The target is agmatinase from Streptomycetaceae.

Target sequence: MAISVQVRTFTGTTETTCTHPAVAAVCSRAANEKLPLLGLIDPYDDTVFNCSQLRALIPELRALANDSAADEAEAVRGILALTAQVERQPHRYLVFNGD

Starting nanobody (VHH), numbered sequentially along the chain: EVQLVESGGGLVKPGGSLRLSCAASGRTSSIIIMAWFRQAPGKEREFVSAIFSDGSIYYADSVKGRFTISRDNAKNSLYLQMNSLRAEDTAVYYCAAYLIDDTKSHGGLFRYWGQGTLVTVSS

A model of the two together, with the target as the first chain:
Amino acid sequence: MAISVQVRTFTGTTETTCTHPAVAAVCSRAANEKLPLLGLIDPYDDTVFNCSQLRALIPELRALANDSAADEAEAVRGILALTAQVERQPHRYLVFNGD
Amino acid sequence: EVQLVESGGGLVKPGGSLRLSCAASGRTSSIIIMAWFRQAPGKEREFVSAIFSDGSIYYADSVKGRFTISRDNAKNSLYLQMNSLRAEDTAVYYCAAYLIDDTKSHGGLFRYWGQGTLVTVSS
Repeated sequence: MAISVQVRTFTGTTETTCTHPAVAAVCSRAANEKLPLLGLIDPYDDTVFNCSQLRALIPELRALANDSAADEAEAVRGILALTAQVERQPHRYLVFNGD
Repeated sequence: EVQLVESGGGLVKPGGSLRLSCAASGRTSSIIIMAWFRQAPGKEREFVSAIFSDGSIYYADSVKGRFTISRDNAKNSLYLQMNSLRAEDTAVYYCAAYLIDDTKSHGGLFRYWGQGTLVTVSS
């Protein structure tokens, strides 16, 4: 199971991709902990978060990083860089692309 | 939980005009983007125009200056005024919506689609 994280425009164009191998483990842990937003990620399809949802998503990411293996913490930092990109540009979306 | 119904398609000569409408029902207060897409036979669906709840409006380069998108929030309706129509504008036109709490998307951002309305531009 492989999950990438992308910044996409509203027309579906991918601008930036994070392919860190530990992203799948981060998403699995979020599901096991039943996190309100990250726990919704579908490992077999696209899951989309808009800029407004990032206000709640970012704390979930940080909580996962605080008590994680080094590779998972590194994956979370990669995802957070993409969240910053979504916040800086209008009409951009954070997409978890499942297999 | 949102339904979209397009209307206004038809046959028109090059240089003519048509006005498309899209009526939205259901959870319309949650819609933050409404958009028009089109699909010509044998081609992939392409973006035409979008209007965001913050008032932002976008057009594909191929339609800028000829098409005007607008929205009537009281009627929950989206419009596309198409002027100076060309043969290459022939397509099925689709209305699409993205809601503030959408997290699922299959093949793109927009989850909700209408059935389409055919526009044919022909001599």

All structures and binding changes described here were predicted by computation rather than measured.

The first design made the substitutions F52V/D54T/L109M in the starting nanobody, the initial reference. In the binder's CDR2, F52 had rested against target F10 and H91, while D54 grazed H91. In CDR3, L109 had packed against target F10 and Y93. Computed binding went down, and the design was dropped. No reliable pose emerged, though altering both neighbors of target F10 may have spoiled the fit around its ring.

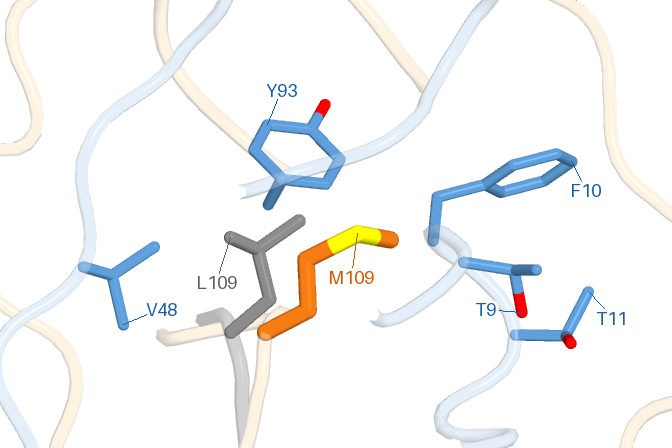
Binder L109M beside target F10, V48 and Y93, with the old side chain gray, the new one orange and target residues blue. Dashes in these pictures mark polar contacts in a single prediction; the text follows the consensus of the predictions, so the two can differ.

F52P/D54Y/L109V changed the same binder positions, which faced target F10, H91 and Y93. This combination was predicted to destabilize the complex, and its contacts were uncertain. Proline lacks an aromatic face and restricts the backbone, but its effect could not be separated from the others.

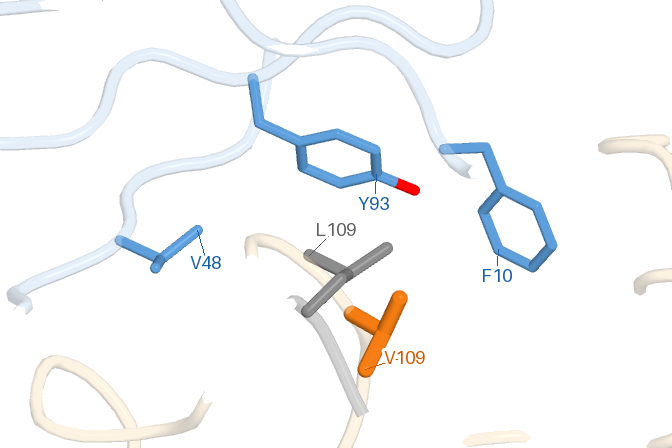
Binder L109V with target F10, V48 and Y93.

F52V/S105G replaced the binder's ring beside target F10 and H91, along with a CDR3 serine that brushed target D45, D46 and V48. Computed binding fell. The nanobody could not be placed with confidence; valine may have been too short, or glycine may have loosened the loop.

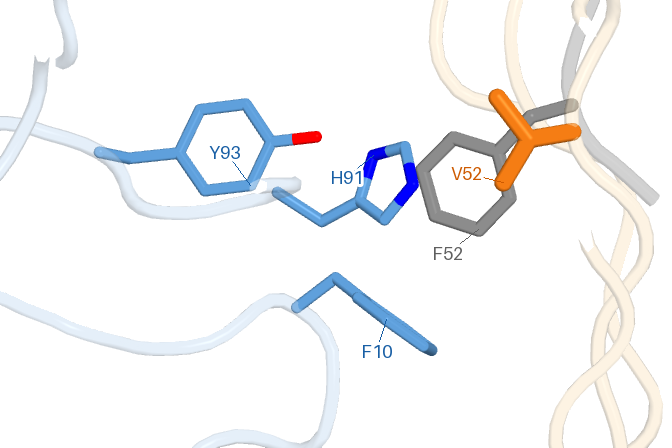
Binder F52V with target F10, H91 and Y93.

I32Y/I33V/I100T involved CDR1 and CDR3. Binder I32 had lightly touched target N50, I33 had skimmed target F10 and Y93, and the I100 backbone had hydrogen bonded to N50. The predicted complex was less stable, and the starting sequence remained the reference. Without a dependable pose, the cause stayed unclear.

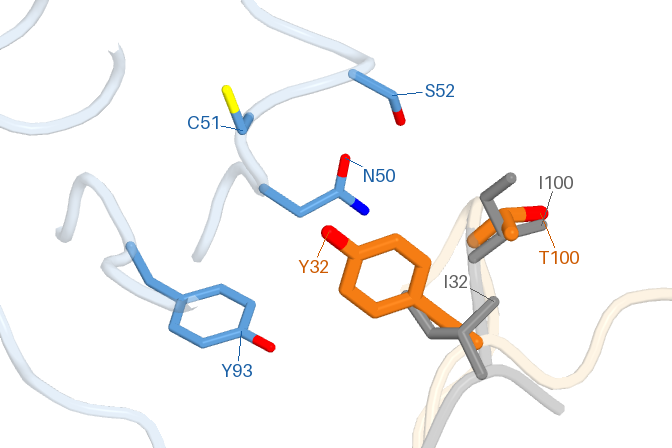
Binder I100T and I32Y near target N50, S52 and Y93.

F52L changed only the binder residue lying against target F10 and H91. Computed binding went down, and no trustworthy pose remained. Since leucine is also hydrophobic, the position probably needed the size or flat face of phenylalanine, which could also have contributed to the earlier losses with valine and proline.

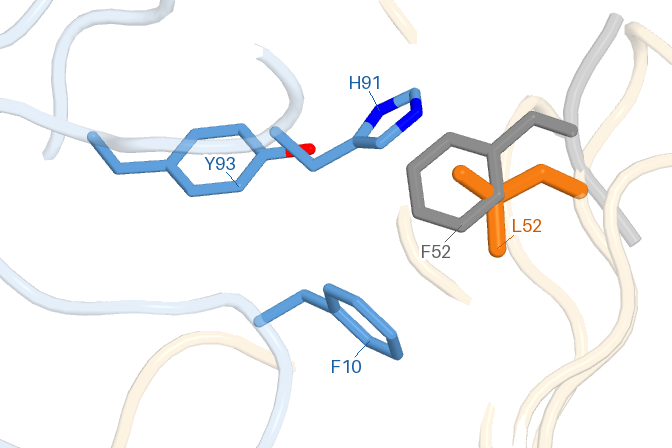
Binder F52L with target F10, H91 and Y93.

T103P/K104R altered adjacent CDR3 residues. Binder T103 had packed against target F49 and shared a main-chain hydrogen bond with target V48, while K104 had formed a salt bridge with target D42. The pair was predicted to destabilize the complex. The new contacts were unresolved, but proline has no amide hydrogen and may have disrupted the backbone pairing.

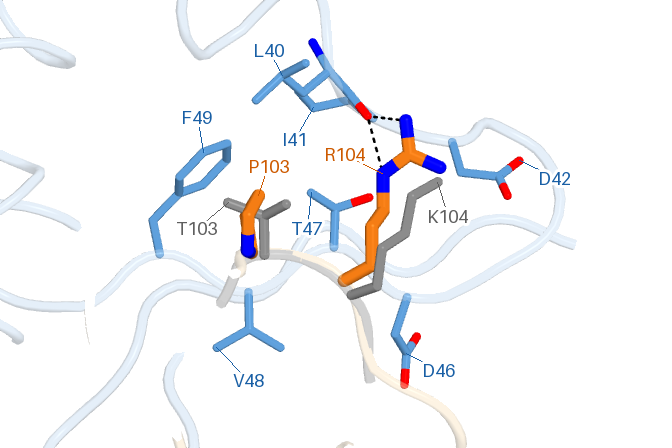
Binder T103P and K104R near target D42, V48 and F49.

In L109V/F110S, the replaced binder leucine had contacted target F10 and Y93, and the phenylalanine had just reached F10. Computed binding declined, with no convincing placement of the nanobody. Shrinking both side chains plausibly left too little nonpolar surface to cover the target's rings.

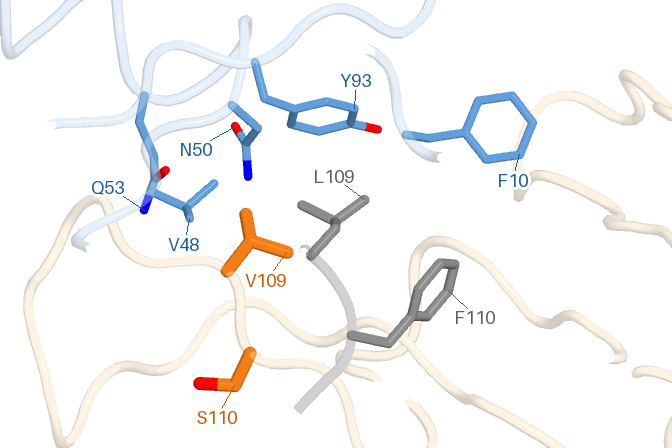
Binder L109V and F110S, laid onto the reference pose, near target F10, V48 and Y93.

F52T/S56Q returned to CDR2, where binder F52 had leaned on target F10 and H91, and S56 had hydrogen bonded to H91. Predicted stability dropped. The pose was uncertain, so glutamine's role was unknown, but the result fit a preference for phenylalanine at binder position 52.

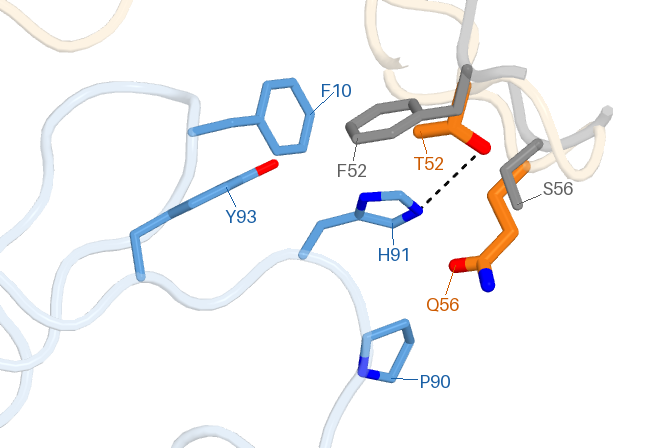
Binder F52T and S56Q near target F10, P90 and H91.

D102W replaced a CDR3 aspartate that made only glancing contact with target V48 and Q53. It lowered computed binding, leaving the reference unchanged. No reliable contacts were available to explain this; tryptophan may have been too bulky, or aspartate may have supported the loop's shape.

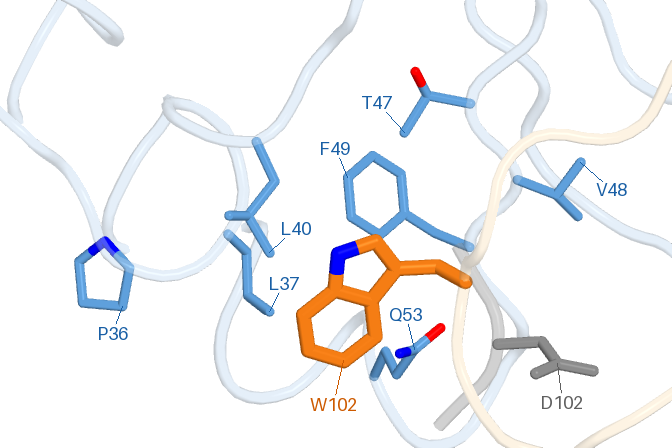
Binder D102W near target L40, V48, F49 and Q53.

I32E/I100S exchanged the binder isoleucines near target N50, of which I32 had grazed it and I100 had bonded to it through the backbone. Computed binding went up sharply, and this design became the reference. Binder E32 hydrogen bonded to target Y93, and S100 kept the backbone bond. Elsewhere in the binder, D54 replaced S56 as a hydrogen-bond partner of target H91, F110 settled against target F10, and Y98 stopped packing against N50 while still bonding to it. Polar side chains probably suited the target's nearby amide and hydroxyl groups, although neither substitution could be credited alone.

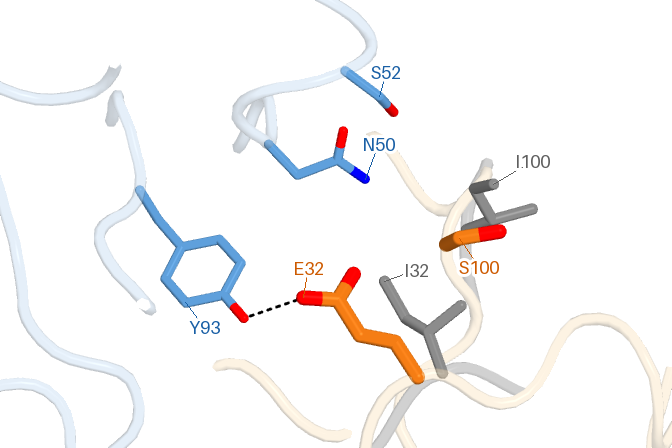
Binder I100S and I32E with target N50, S52 and Y93.

Y98T/L109V was built on this new reference. Binder Y98, in CDR3, had hydrogen bonded to target N50 and lain against target Y93, while L109 had touched target F10 and Y93. The design was predicted to destabilize the complex greatly and was discarded. V109 kept leucine's partners, but T98 made no lasting target contact, and a new bond from binder E32 to target N50 did not compensate. Threonine probably lacked the reach of tyrosine, though the smaller valine may also have mattered.

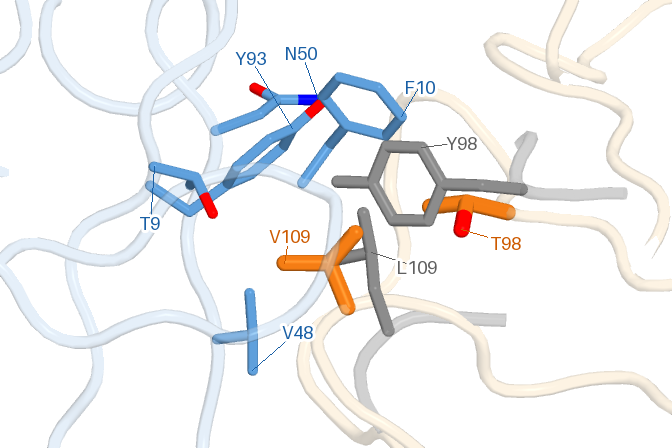
Binder L109V and Y98T near target F10, N50 and Y93.

I33L/F52H/D54E changed binder I33, at the fringe of target F10 and Y93; F52, packed against target F10 and H91; and D54, now bonded to H91. Computed binding fell steeply, so the reference stood. No dependable pose was found. Histidine is flat but smaller and more polar than phenylalanine, a possible liability that these combined substitutions did not isolate.

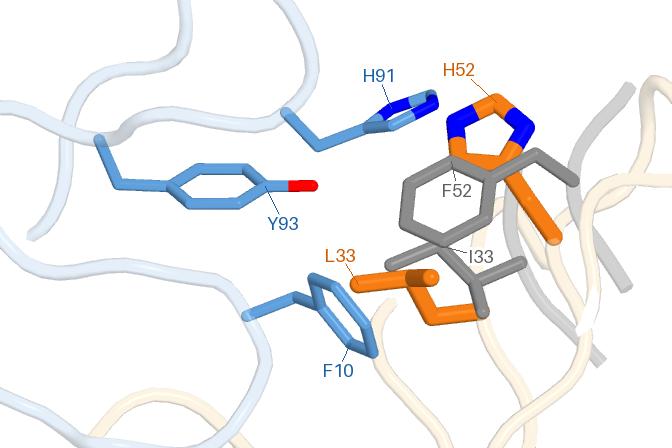
Binder F52H and I33L with target F10, H91 and Y93.

L109I swapped the binder leucine against target F10 and Y93 for its isomer. This was predicted to stabilize the complex greatly, and it joined I32E/I100S in the reference. I109 retained those partners and also reached target V48. Binder framework residue F37 gained packing against target T11, and the binder's G108 backbone bonded to target R8, while the D54 bond to target H91 and the F110 packing on target F10 were lost. With size and hydrophobicity essentially unchanged, the gain probably came from shape: branching nearer the backbone seemed to seat the loop better.

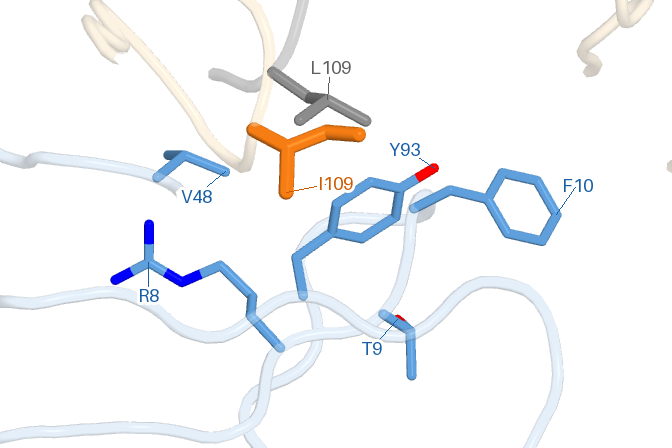
Binder L109I among target R8, F10, V48 and Y93.

T103V/K104R/F110Y lay entirely in CDR3. Binder T103 had paired with the backbone of target V48 and touched target F49. In this reference, K104 only brushed target D45 and D46, and F110 only brushed target F10. Computed binding rose, and all three substitutions were carried forward. V103 kept the backbone pairing and packed against target L40, T47 and F49. R104 lay along target D45 and hydrogen bonded to T47 and the backbones of L40 and D46. Y110 packed against target F10 and bonded to its backbone. Valine's nonpolar surface, arginine's spread of hydrogen-bond donors and tyrosine's hydroxyl could each have helped. Arginine's presence here also suggested that proline had been the problem in T103P/K104R, although the background differed.

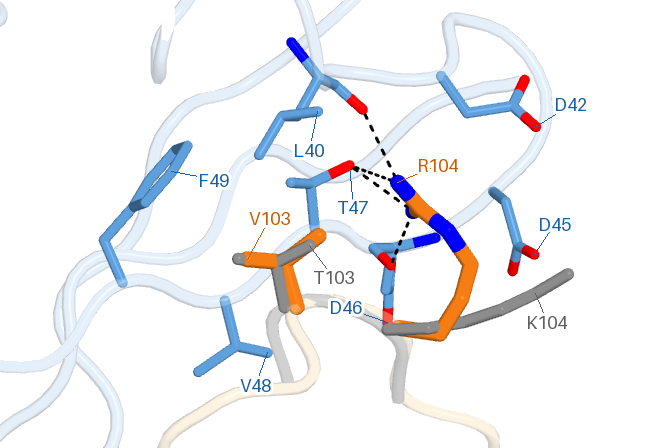
Binder T103V and K104R near target L40, D45, D46, T47 and F49.

I109P replaced the binder side chain nestled among target F10, V48 and Y93. Computed binding went down, and isoleucine was retained. P109 still touched F10 and Y93 but lost V48, which binder S105 now contacted, and the bond from binder G108 to target R8 disappeared. Proline probably both shortened the reach and distorted the neighboring backbone.

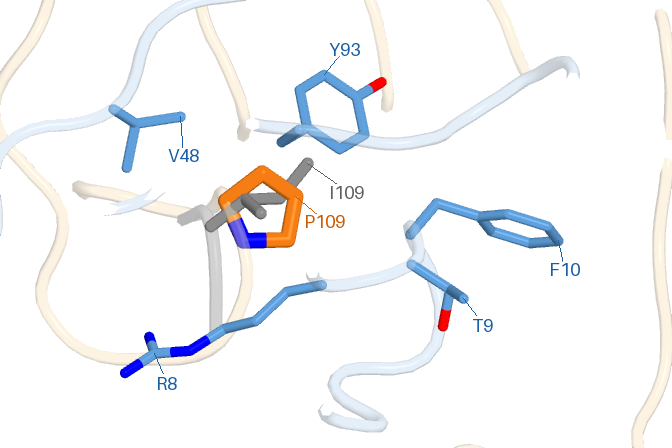
Binder I109P among target R8, F10, V48 and Y93.

Y98F removed the hydroxyl from the binder tyrosine that bonded to target N50 and rested on target Y93. A large destabilization was predicted, and the substitution was rejected. F98 packed against target V48 and Y93 but made no bond to N50, and binder R104 lost its bond to the target D46 backbone. New contacts from binder E32, Y58 and I109 to target Y93, H91 and R8, respectively, did not offset this. Together with the design containing Y98T, this suggested that the position needed a hydroxyl held far enough out to meet N50.

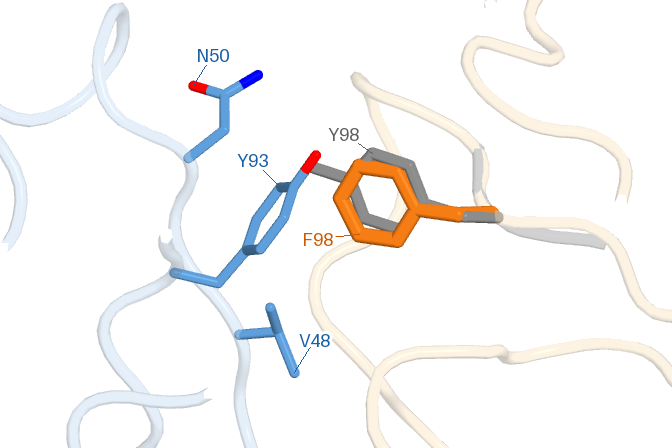
Binder Y98F with target V48, N50 and Y93.

The best design overall was I32E/I100S/T103V/K104R/L109I/F110Y, with a confidently modelled interface and computed binding far above that of the start.

Its sequence: EVQLVESGGGLVKPGGSLRLSCAASGRTSSIEIMAWFRQAPGKEREFVSAIFSDGSIYYADSVKGRFTISRDNAKNSLYLQMNSLRAEDTAVYYCAAYLSDDVRSHGGIYRYWGQGTLVTVSS

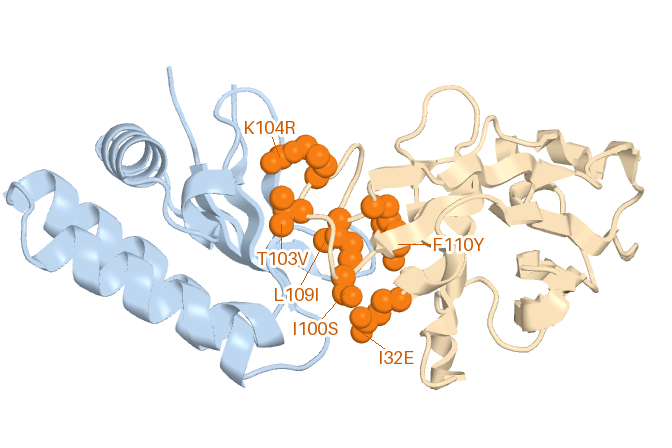
The whole final complex, with the target pale blue, the binder pale orange and side chains that differ from the start as orange spheres.

The predictions favored a binder that surrounded target F10 with aromatic and nonpolar residues: F47, A50, F52, Y58, I109 and Y110. Binder F37 and F47 covered the adjacent target T11, while F52 and Y58 also engaged target H91. Single substitutions gave the clearest preferences in the binder: phenylalanine at 52, isoleucine at 109, and tyrosine at 98 to span target N50 and Y93.

Hydrogen bonds anchored CDR3, with the backbones of V103, S105 and G108 meeting target V48, D46 and R8, respectively. Nonpolar V103, the long donor R104 and hydroxyl-bearing Y110 were favored as a group. Polar E32 and S100 were favored as a pair, although neither was among the final interface's steady contacts. The predictions argued against smaller side chains at binder position 52, loss of the tyrosine hydroxyl at 98, tryptophan at 102, and proline at 109 or, less certainly, at 103.